The site on large ribosomal subunit protein eL33 from the Asgard group poses a problem of charge and shape. Its strands and loops are crowded with arginine and lysine, interspersed with glycines and a few hydrophobic residues. A binder has to accommodate those long, positive side chains while fitting against the backbone between them.

Target sequence: MSNNEVLKGRKGVVTSYRRGKHKQHTNQVLLKFNEIDSRSAASTLIGRRVQWTSPKGNGIQGKIVGLHGNNGVVRASFRRNLPGQAIGTGVKLK

Starting binder, a 75-residue minibinder: DEKEELLEQFLKDFKFDVRMLKKQVKYIKKLGKEFKKDLNSKEKLKRLAEKLLIFIDNIEDMREETKKFIKKMLQ

Predicted complex (target, then binder):
């Protein structure tokens, strides 16, 4: 409820691509958001929208679908594949 | 030509959004099963309610995206 407004616009970073088992999902990635450092805190992000913005300003939206590990990393699925150079670049919670 | 691209992009985004809603439903069902085990738990009710509200917010976003698509196609 009020957490939703506090989290809006929170900055994060693409940390890695989720290894696809087969011919799946180069559009699934791991994200780390600022000040989200525990699995409990990260769980509040499940279902929320995220946006990755390219250096040219083009945006790709995704949604947080799960957790990864115990240190606040989340798994997100994006509408389109992120480019390979997206690792290390910024994302924002919507 | 431009309208065809708009339609194709809208349908791809719609398909993605539906797929994500299906995943959210699965998670909501899991929370519902946990709440069913203890219907007096305010904590379990709060967790379920929060995800239900996020689900509705996502649908409202889809509604707004659909309205924008329709406006573009009518121009």

All structures and outcomes here were computed, and no experiment supports these judgments of interface quality.

The starting binder engaged the site with two helices. Helix 1 ran from the target's R79 and R80, past its K63 and V65, to its I46. Helix 2 met the target's S43 and the stretch from I46 to R49, and also reached R79. In each round, a variant was made from the reference, meaning the best design so far, and compared with it.

## Round 1: D13W

D13W ranked lower than the starting design. The binder's D13, on helix 1, had rested against the target's R79 and formed salt bridges with R79 and R80. With tryptophan there, the binder could not be placed with confidence. An indole can stack on arginine but cannot balance its charge, which may explain the result.

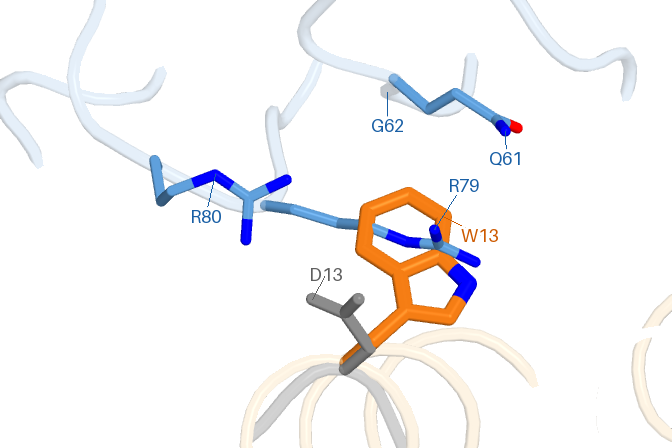
D13W overlaid on the earlier pose near target R79 and R80, with the old side chain gray, the new one orange and target residues blue. Only one of the repeated predictions is pictured each time, with dashes for its possible hydrogen bonds; some don't hold up in repeat predictions, and the text doesn't count them.

## Round 2: F16M and Y27R

The predicted effect of F16M with Y27R was negative. On helix 1, F16 had lain against the target's S77, F78 and R79, and Y27 against its I46. The variant had no dependable pose. Both changes removed an aromatic ring, and arginine added positive charge near a basic surface, so either could have been responsible.

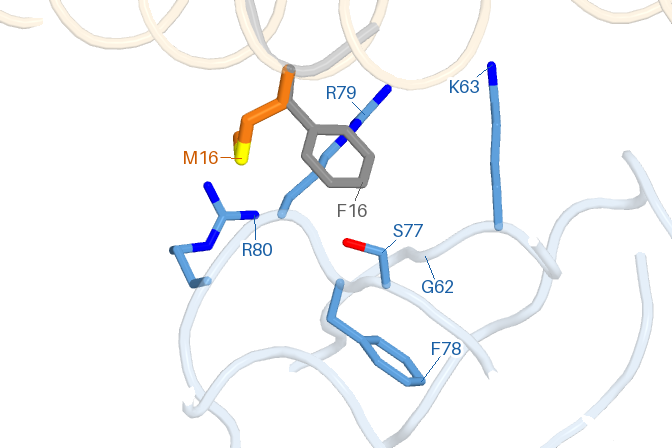
F16M overlaid on the earlier pose, with target S77, F78 and R79.

## Round 3: D17Q

On its own, D17Q ranked lower. D17, on helix 1, had formed a salt bridge with the target's R79, and without it the binding mode became uncertain. Glutamine can still hydrogen-bond but is neutral and longer, suggesting that polarity alone could not replace the short acid.

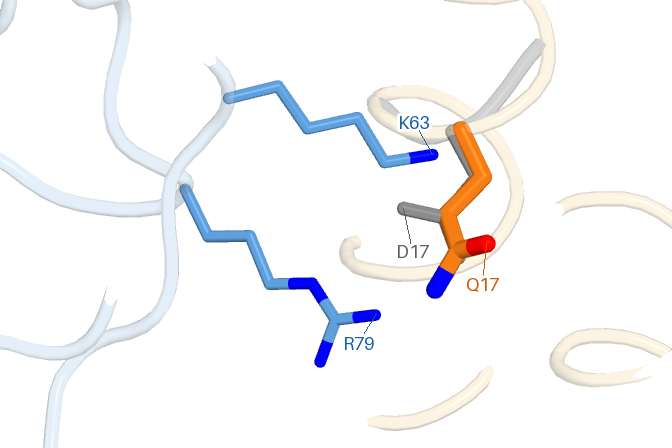
D17Q overlaid on the earlier pose, with target K63 and R79.

## Round 4: Y27W and N58V

Combining Y27W and N58V had a negative predicted effect. Tryptophan enlarged the ring that had met the target's I46, while valine removed the helix 2 amide that had hydrogen-bonded to the backbone of the target's G47. No reliable complex emerged. Leaving that backbone unpaired was a plausible cost, but so was the larger ring.

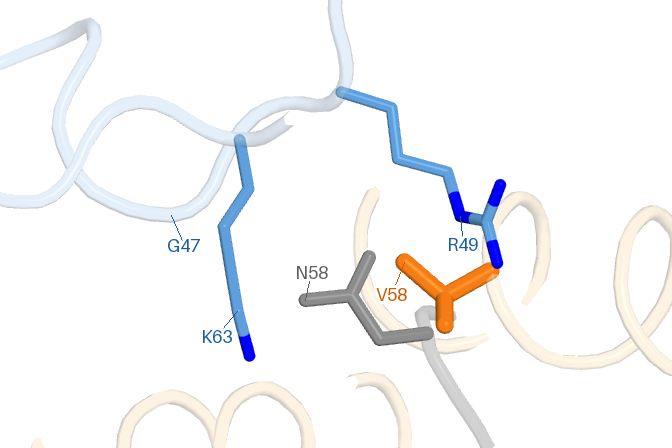
N58V with target G47, R49 and K63.

## Round 5: K51W

K51W ranked below the reference. From helix 2, K51 had donated hydrogen bonds to the backbone of the target's S43 and I46. The variant's position on the target was unresolved, so the cause was unclear, though a rigid indole may have been too bulky so near the target's main chain.

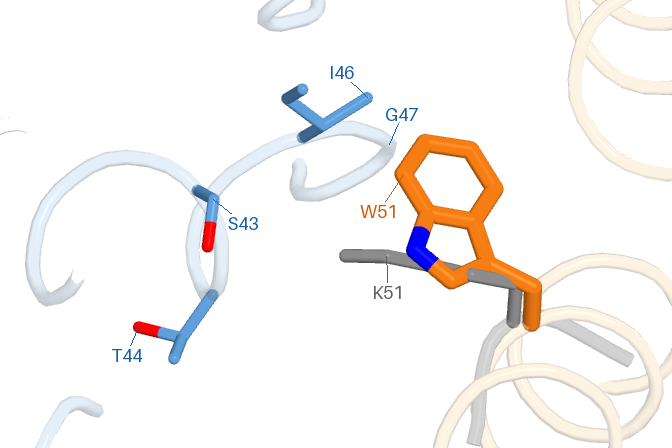
K51W overlaid on the earlier pose, with target S43, T44 and I46.

## Round 6: I54V

For I54V, the predicted effect was negative. I54, on helix 2, had nestled against the target's G47 and R48, and the variant did not settle into a trustworthy pose. Glycine leaves room for a partner to approach closely, and valine, one carbon smaller than isoleucine, may have underfilled that space.

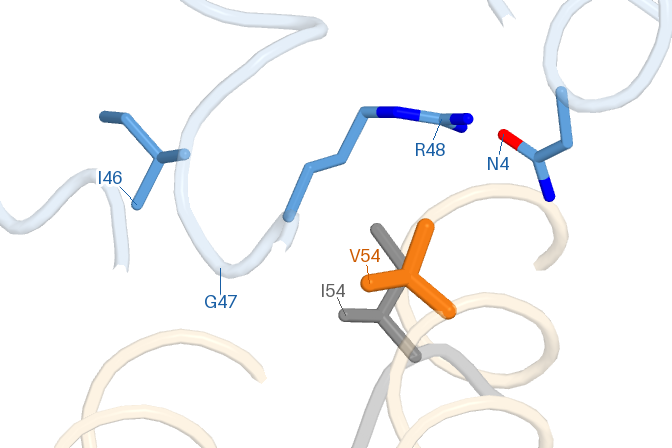
I54V with target I46, G47 and R48.

## Round 7: Y27N and K51T

The variant carrying Y27N and K51T ranked lower. Short polar side chains replaced the tyrosine against the target's I46 and the lysine that had reached the backbone of its S43 and I46. The modelled placement was doubtful. Asparagine offers little hydrophobic surface to an isoleucine, but its effect could not be separated from that of threonine.

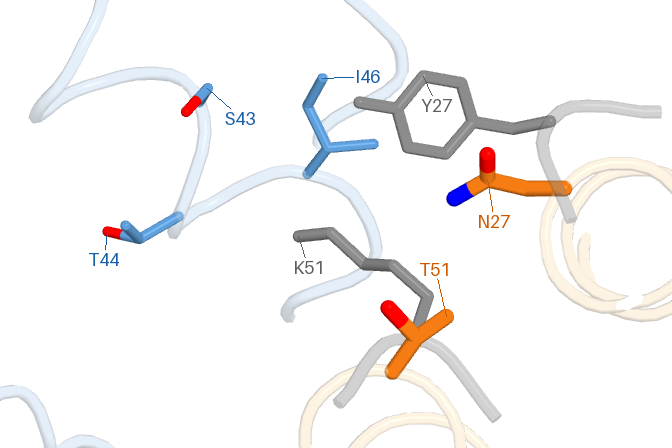
K51T and Y27N with target S43, T44 and I46.

## Round 8: Q9E and F16W

Q9E with F16W ranked higher, and the variant became the reference. On helix 1, Q9 had only grazed the target's R80, whereas E9 formed a salt bridge with it. W16 kept phenylalanine's contacts with the target's F78 and R79 and extended to G62 and K63, though the contact with S77 dropped out in this model. Better charge pairing and broader ring coverage could each have contributed.

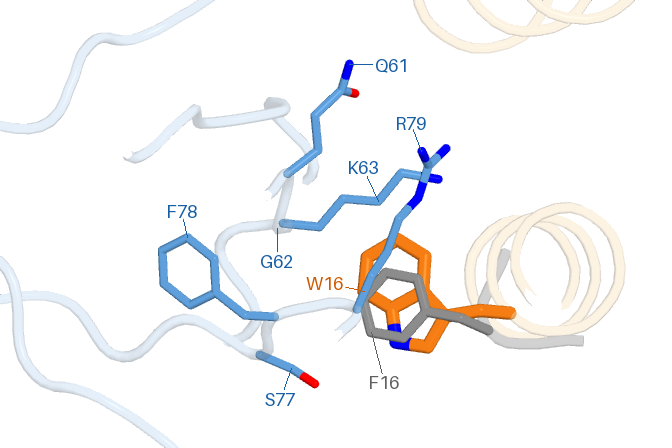
F16W with target G62, K63, S77, F78 and R79.

## Round 9: D17K and E50V

Together, D17K and E50V ranked far lower and left no credible binding geometry. D17K put a positive charge where an acid had paired with the target's R79. E50, on helix 2, had made only glancing contact with the target's N3 and T44. Given round 3, the charge reversal was the likelier cause, although valine was not tested alone.

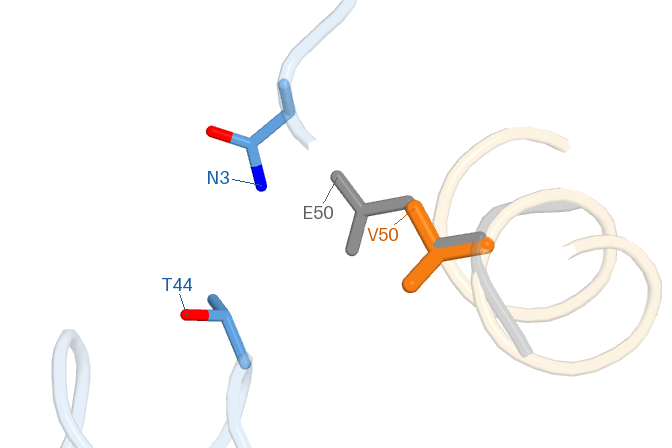
E50V overlaid on the earlier pose, with target N3 and T44.

## Round 10: D57S and D61W

The predicted effect of D57S with D61W was strongly negative. On helix 2, D57 had merely brushed the target's N4, but D61 had lain against its R49 and formed a salt bridge there. The variant could not be positioned reliably. Losing that pairing seemed the more likely cost, though added bulk and the removal of D57's charge could also have mattered.

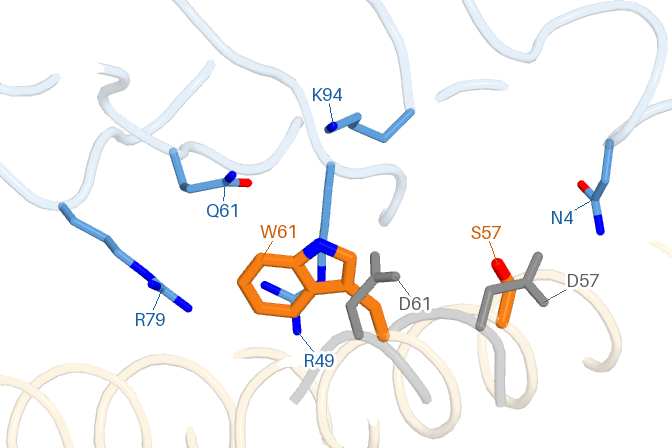
D61W and D57S with target N4, R49, Q61 and R79.

## Round 11: K12R and E50N

K12R with E50N had a positive predicted effect, and both changes were carried forward. On helix 1, K12 had made no consistent contact, while R12 sat near the like charge of the target's R80. N50 lightly touched the target's N4 and T44, much as E50 had touched N3 and T44. The binder's E9 also lost its salt bridge to R80. These contacts did not explain the gain.

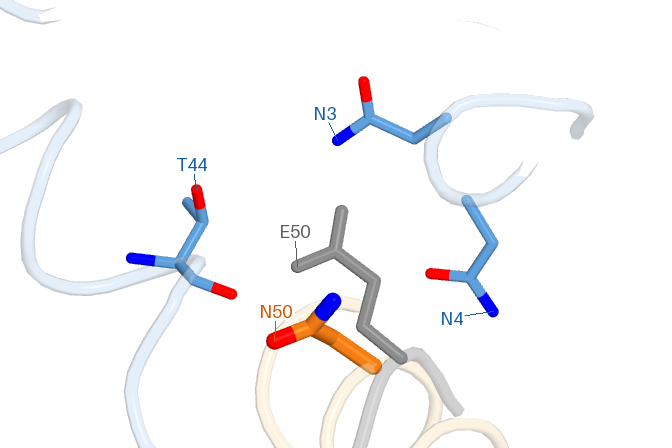
E50N with target N3, N4 and T44.

## Round 12: L53I and M62R

L53I and M62R, both on helix 2, together ranked far below the reference. I53 skimmed the target's N4 just as leucine had. M62 had been at the fringe of the target's R49, and R62 brought a positive charge close to its R79.

The binder's E65 lost its salt bridge to the target's R49 and its hydrogen bond to Q61, and the binder's Q24 lost a hydrogen bond to K63. The binder's K51 gained one to the backbone of T44. Repulsion from the new arginine may have disturbed the neighbouring charge pairs.

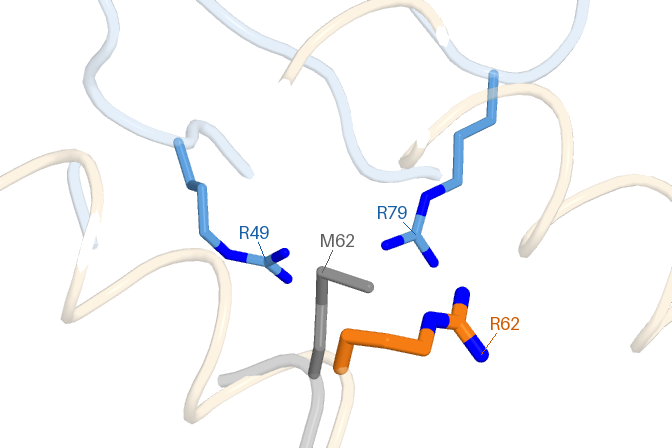
M62R with target R49 and R79.

## Round 13: E9Q and W16F

E9Q with W16F, reversing round 8, ranked far lower. Position 9 made only slight contact with the target's R80 either way. W16 had by now spanned the target's G62, K63, S77, F78 and R79, and phenylalanine gave up G62 and K63.

Elsewhere, the binder's D17 lost a salt bridge to R49 and its Q24 a hydrogen bond to K63, while its R12 moved away from R80 and its K51 bonded to the T44 backbone. The reduced coverage pointed to the smaller ring, although the changes were again paired.

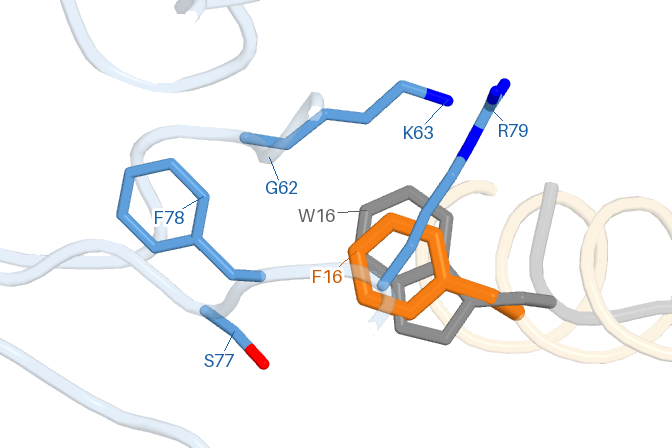
W16F with target G62, K63, S77, F78 and R79.

## Round 14: D17I and E65Q

For D17I with E65Q, the predicted effect was large and negative. In the reference, D17 on helix 1 and E65 on helix 2 had each formed salt bridges with the target's R49 and R79, and E65 had also hydrogen-bonded to its Q61. No convincing pose remained, probably because those arginines had lost acidic partners from both helices.

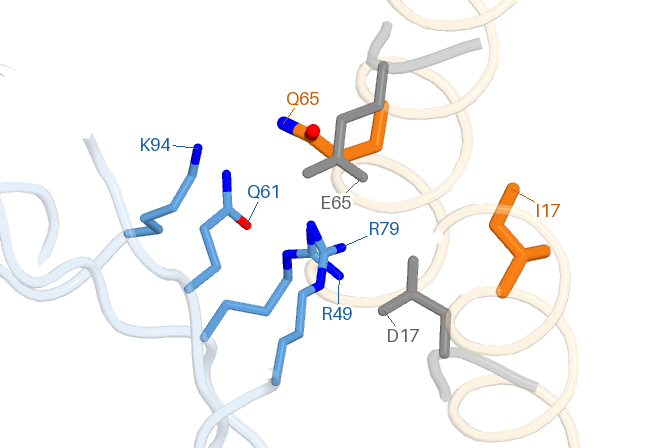
E65Q and D17I overlaid on the earlier pose, with target R49, Q61 and R79.

## Round 15: D17A and N58Y

Pairing D17A with N58Y gave a design that ranked far lower and had no well-defined placement. Alanine removed D17's salt bridges with the target's R49 and R79. Tyrosine replaced a compact amide that had bonded to the target's G47 backbone and leaned on R49. Lost charge, a lost hydrogen bond and crowding were all possible causes.

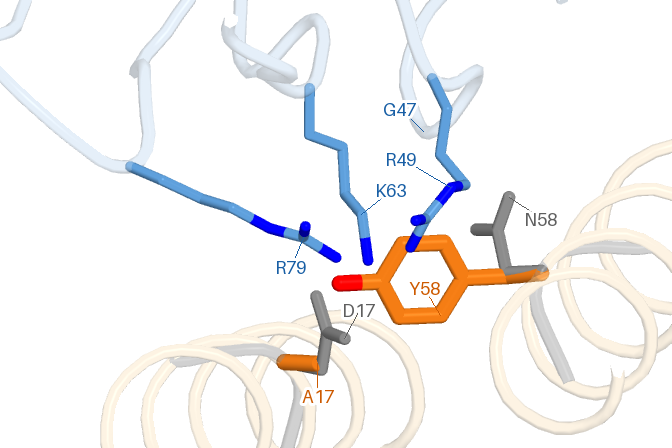
N58Y and D17A overlaid on the earlier pose, with target G47, R49, K63 and R79.

## Round 16: K51A

K51A ranked higher and became the reference. Alanine gave up the lysine's hydrogen bonds to the backbone of the target's S43 and I46 and made no lasting contact itself. The binder's R47 now hydrogen-bonded to S43, its Y27 regained contact with I46, and its E9 paired again with R80. In exchange, the binder's D17 and N58 lost their contacts with R49, and its Q24 the bond to K63.

The lysine's bonds were evidently dispensable in this design. A small, helix-favoring side chain may have let its neighbours settle. That would fit the lower ranks of bulky tryptophan and of β-branched threonine, although both were tried in the starting design, and threonine only alongside Y27N.

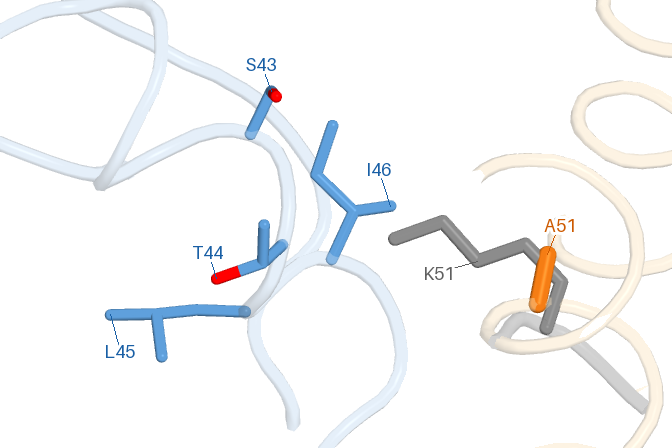
K51A with target S43, T44, L45 and I46.

## Round 17: K23R and Y27D

The predicted effect of K23R with Y27D was negative. On helix 1, R23 made fuller contact with the target's V65 than lysine had, but approached the like charge of its R75. D27 retained only a trace of tyrosine's contact with the target's I46.

The binder's R47 lost its bond to S43, while its D17 and E65 gained salt bridges to R49 and its Q24 met G47. Those additions apparently did not offset the lost ring, the repulsion, or both.

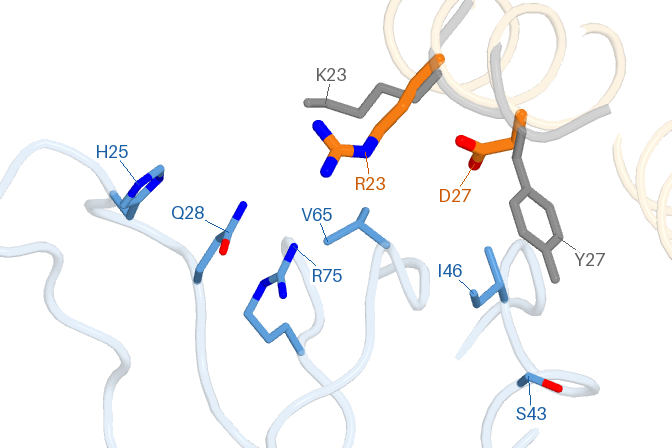
K23R and Y27D with target I46, V65 and R75.

## The resulting design

The best design overall came from round 16 and carried Q9E, K12R, F16W, E50N and K51A. It ranked far higher than the start, with a confidently predicted interface in which its N50 also hydrogen-bonded to the backbone of the target's T44.

Final sequence: DEKEELLEEFLRDFKWDVRMLKKQVKYIKKLGKEFKKDLNSKEKLKRLANALLIFIDNIEDMREETKKFIKKMLQ

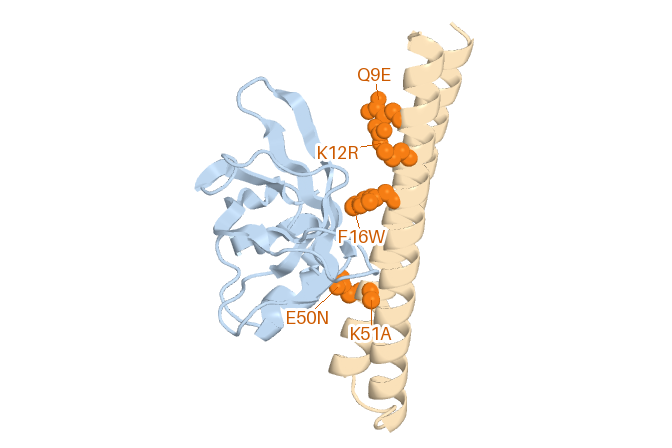
The whole final complex, with the target pale blue, the binder pale orange and side chains that differ from the start as orange spheres.

## What the target wants

The predictions favor acids facing the target's R49, R79 and R80. Binder D13 and D17 have the most direct support, since replacing either alone lowered the rank. The evidence for E9, D61 and E65 comes from paired changes.

They also favor close packing beside those charges: tryptophan at binder position 16 across the target's G62, K63 and S77 to R79, and isoleucine at 54 against its G47 and R48. Binder M20, which met K63 and S77, was never varied. Tyrosine at 27 against I46 and asparagine at 58 on the G47 backbone appear worth keeping, although neither was changed alone. At 51, alanine was preferred to lysine despite the lysine's hydrogen bonds.

The predictions disfavor removing the central acids, shrinking I54 and putting tryptophan at 51. New positive charges at binder positions 17, 23, 27 and 62 appeared only in lower-ranked pairs and warrant caution, though R12 was tolerated near the target's R80.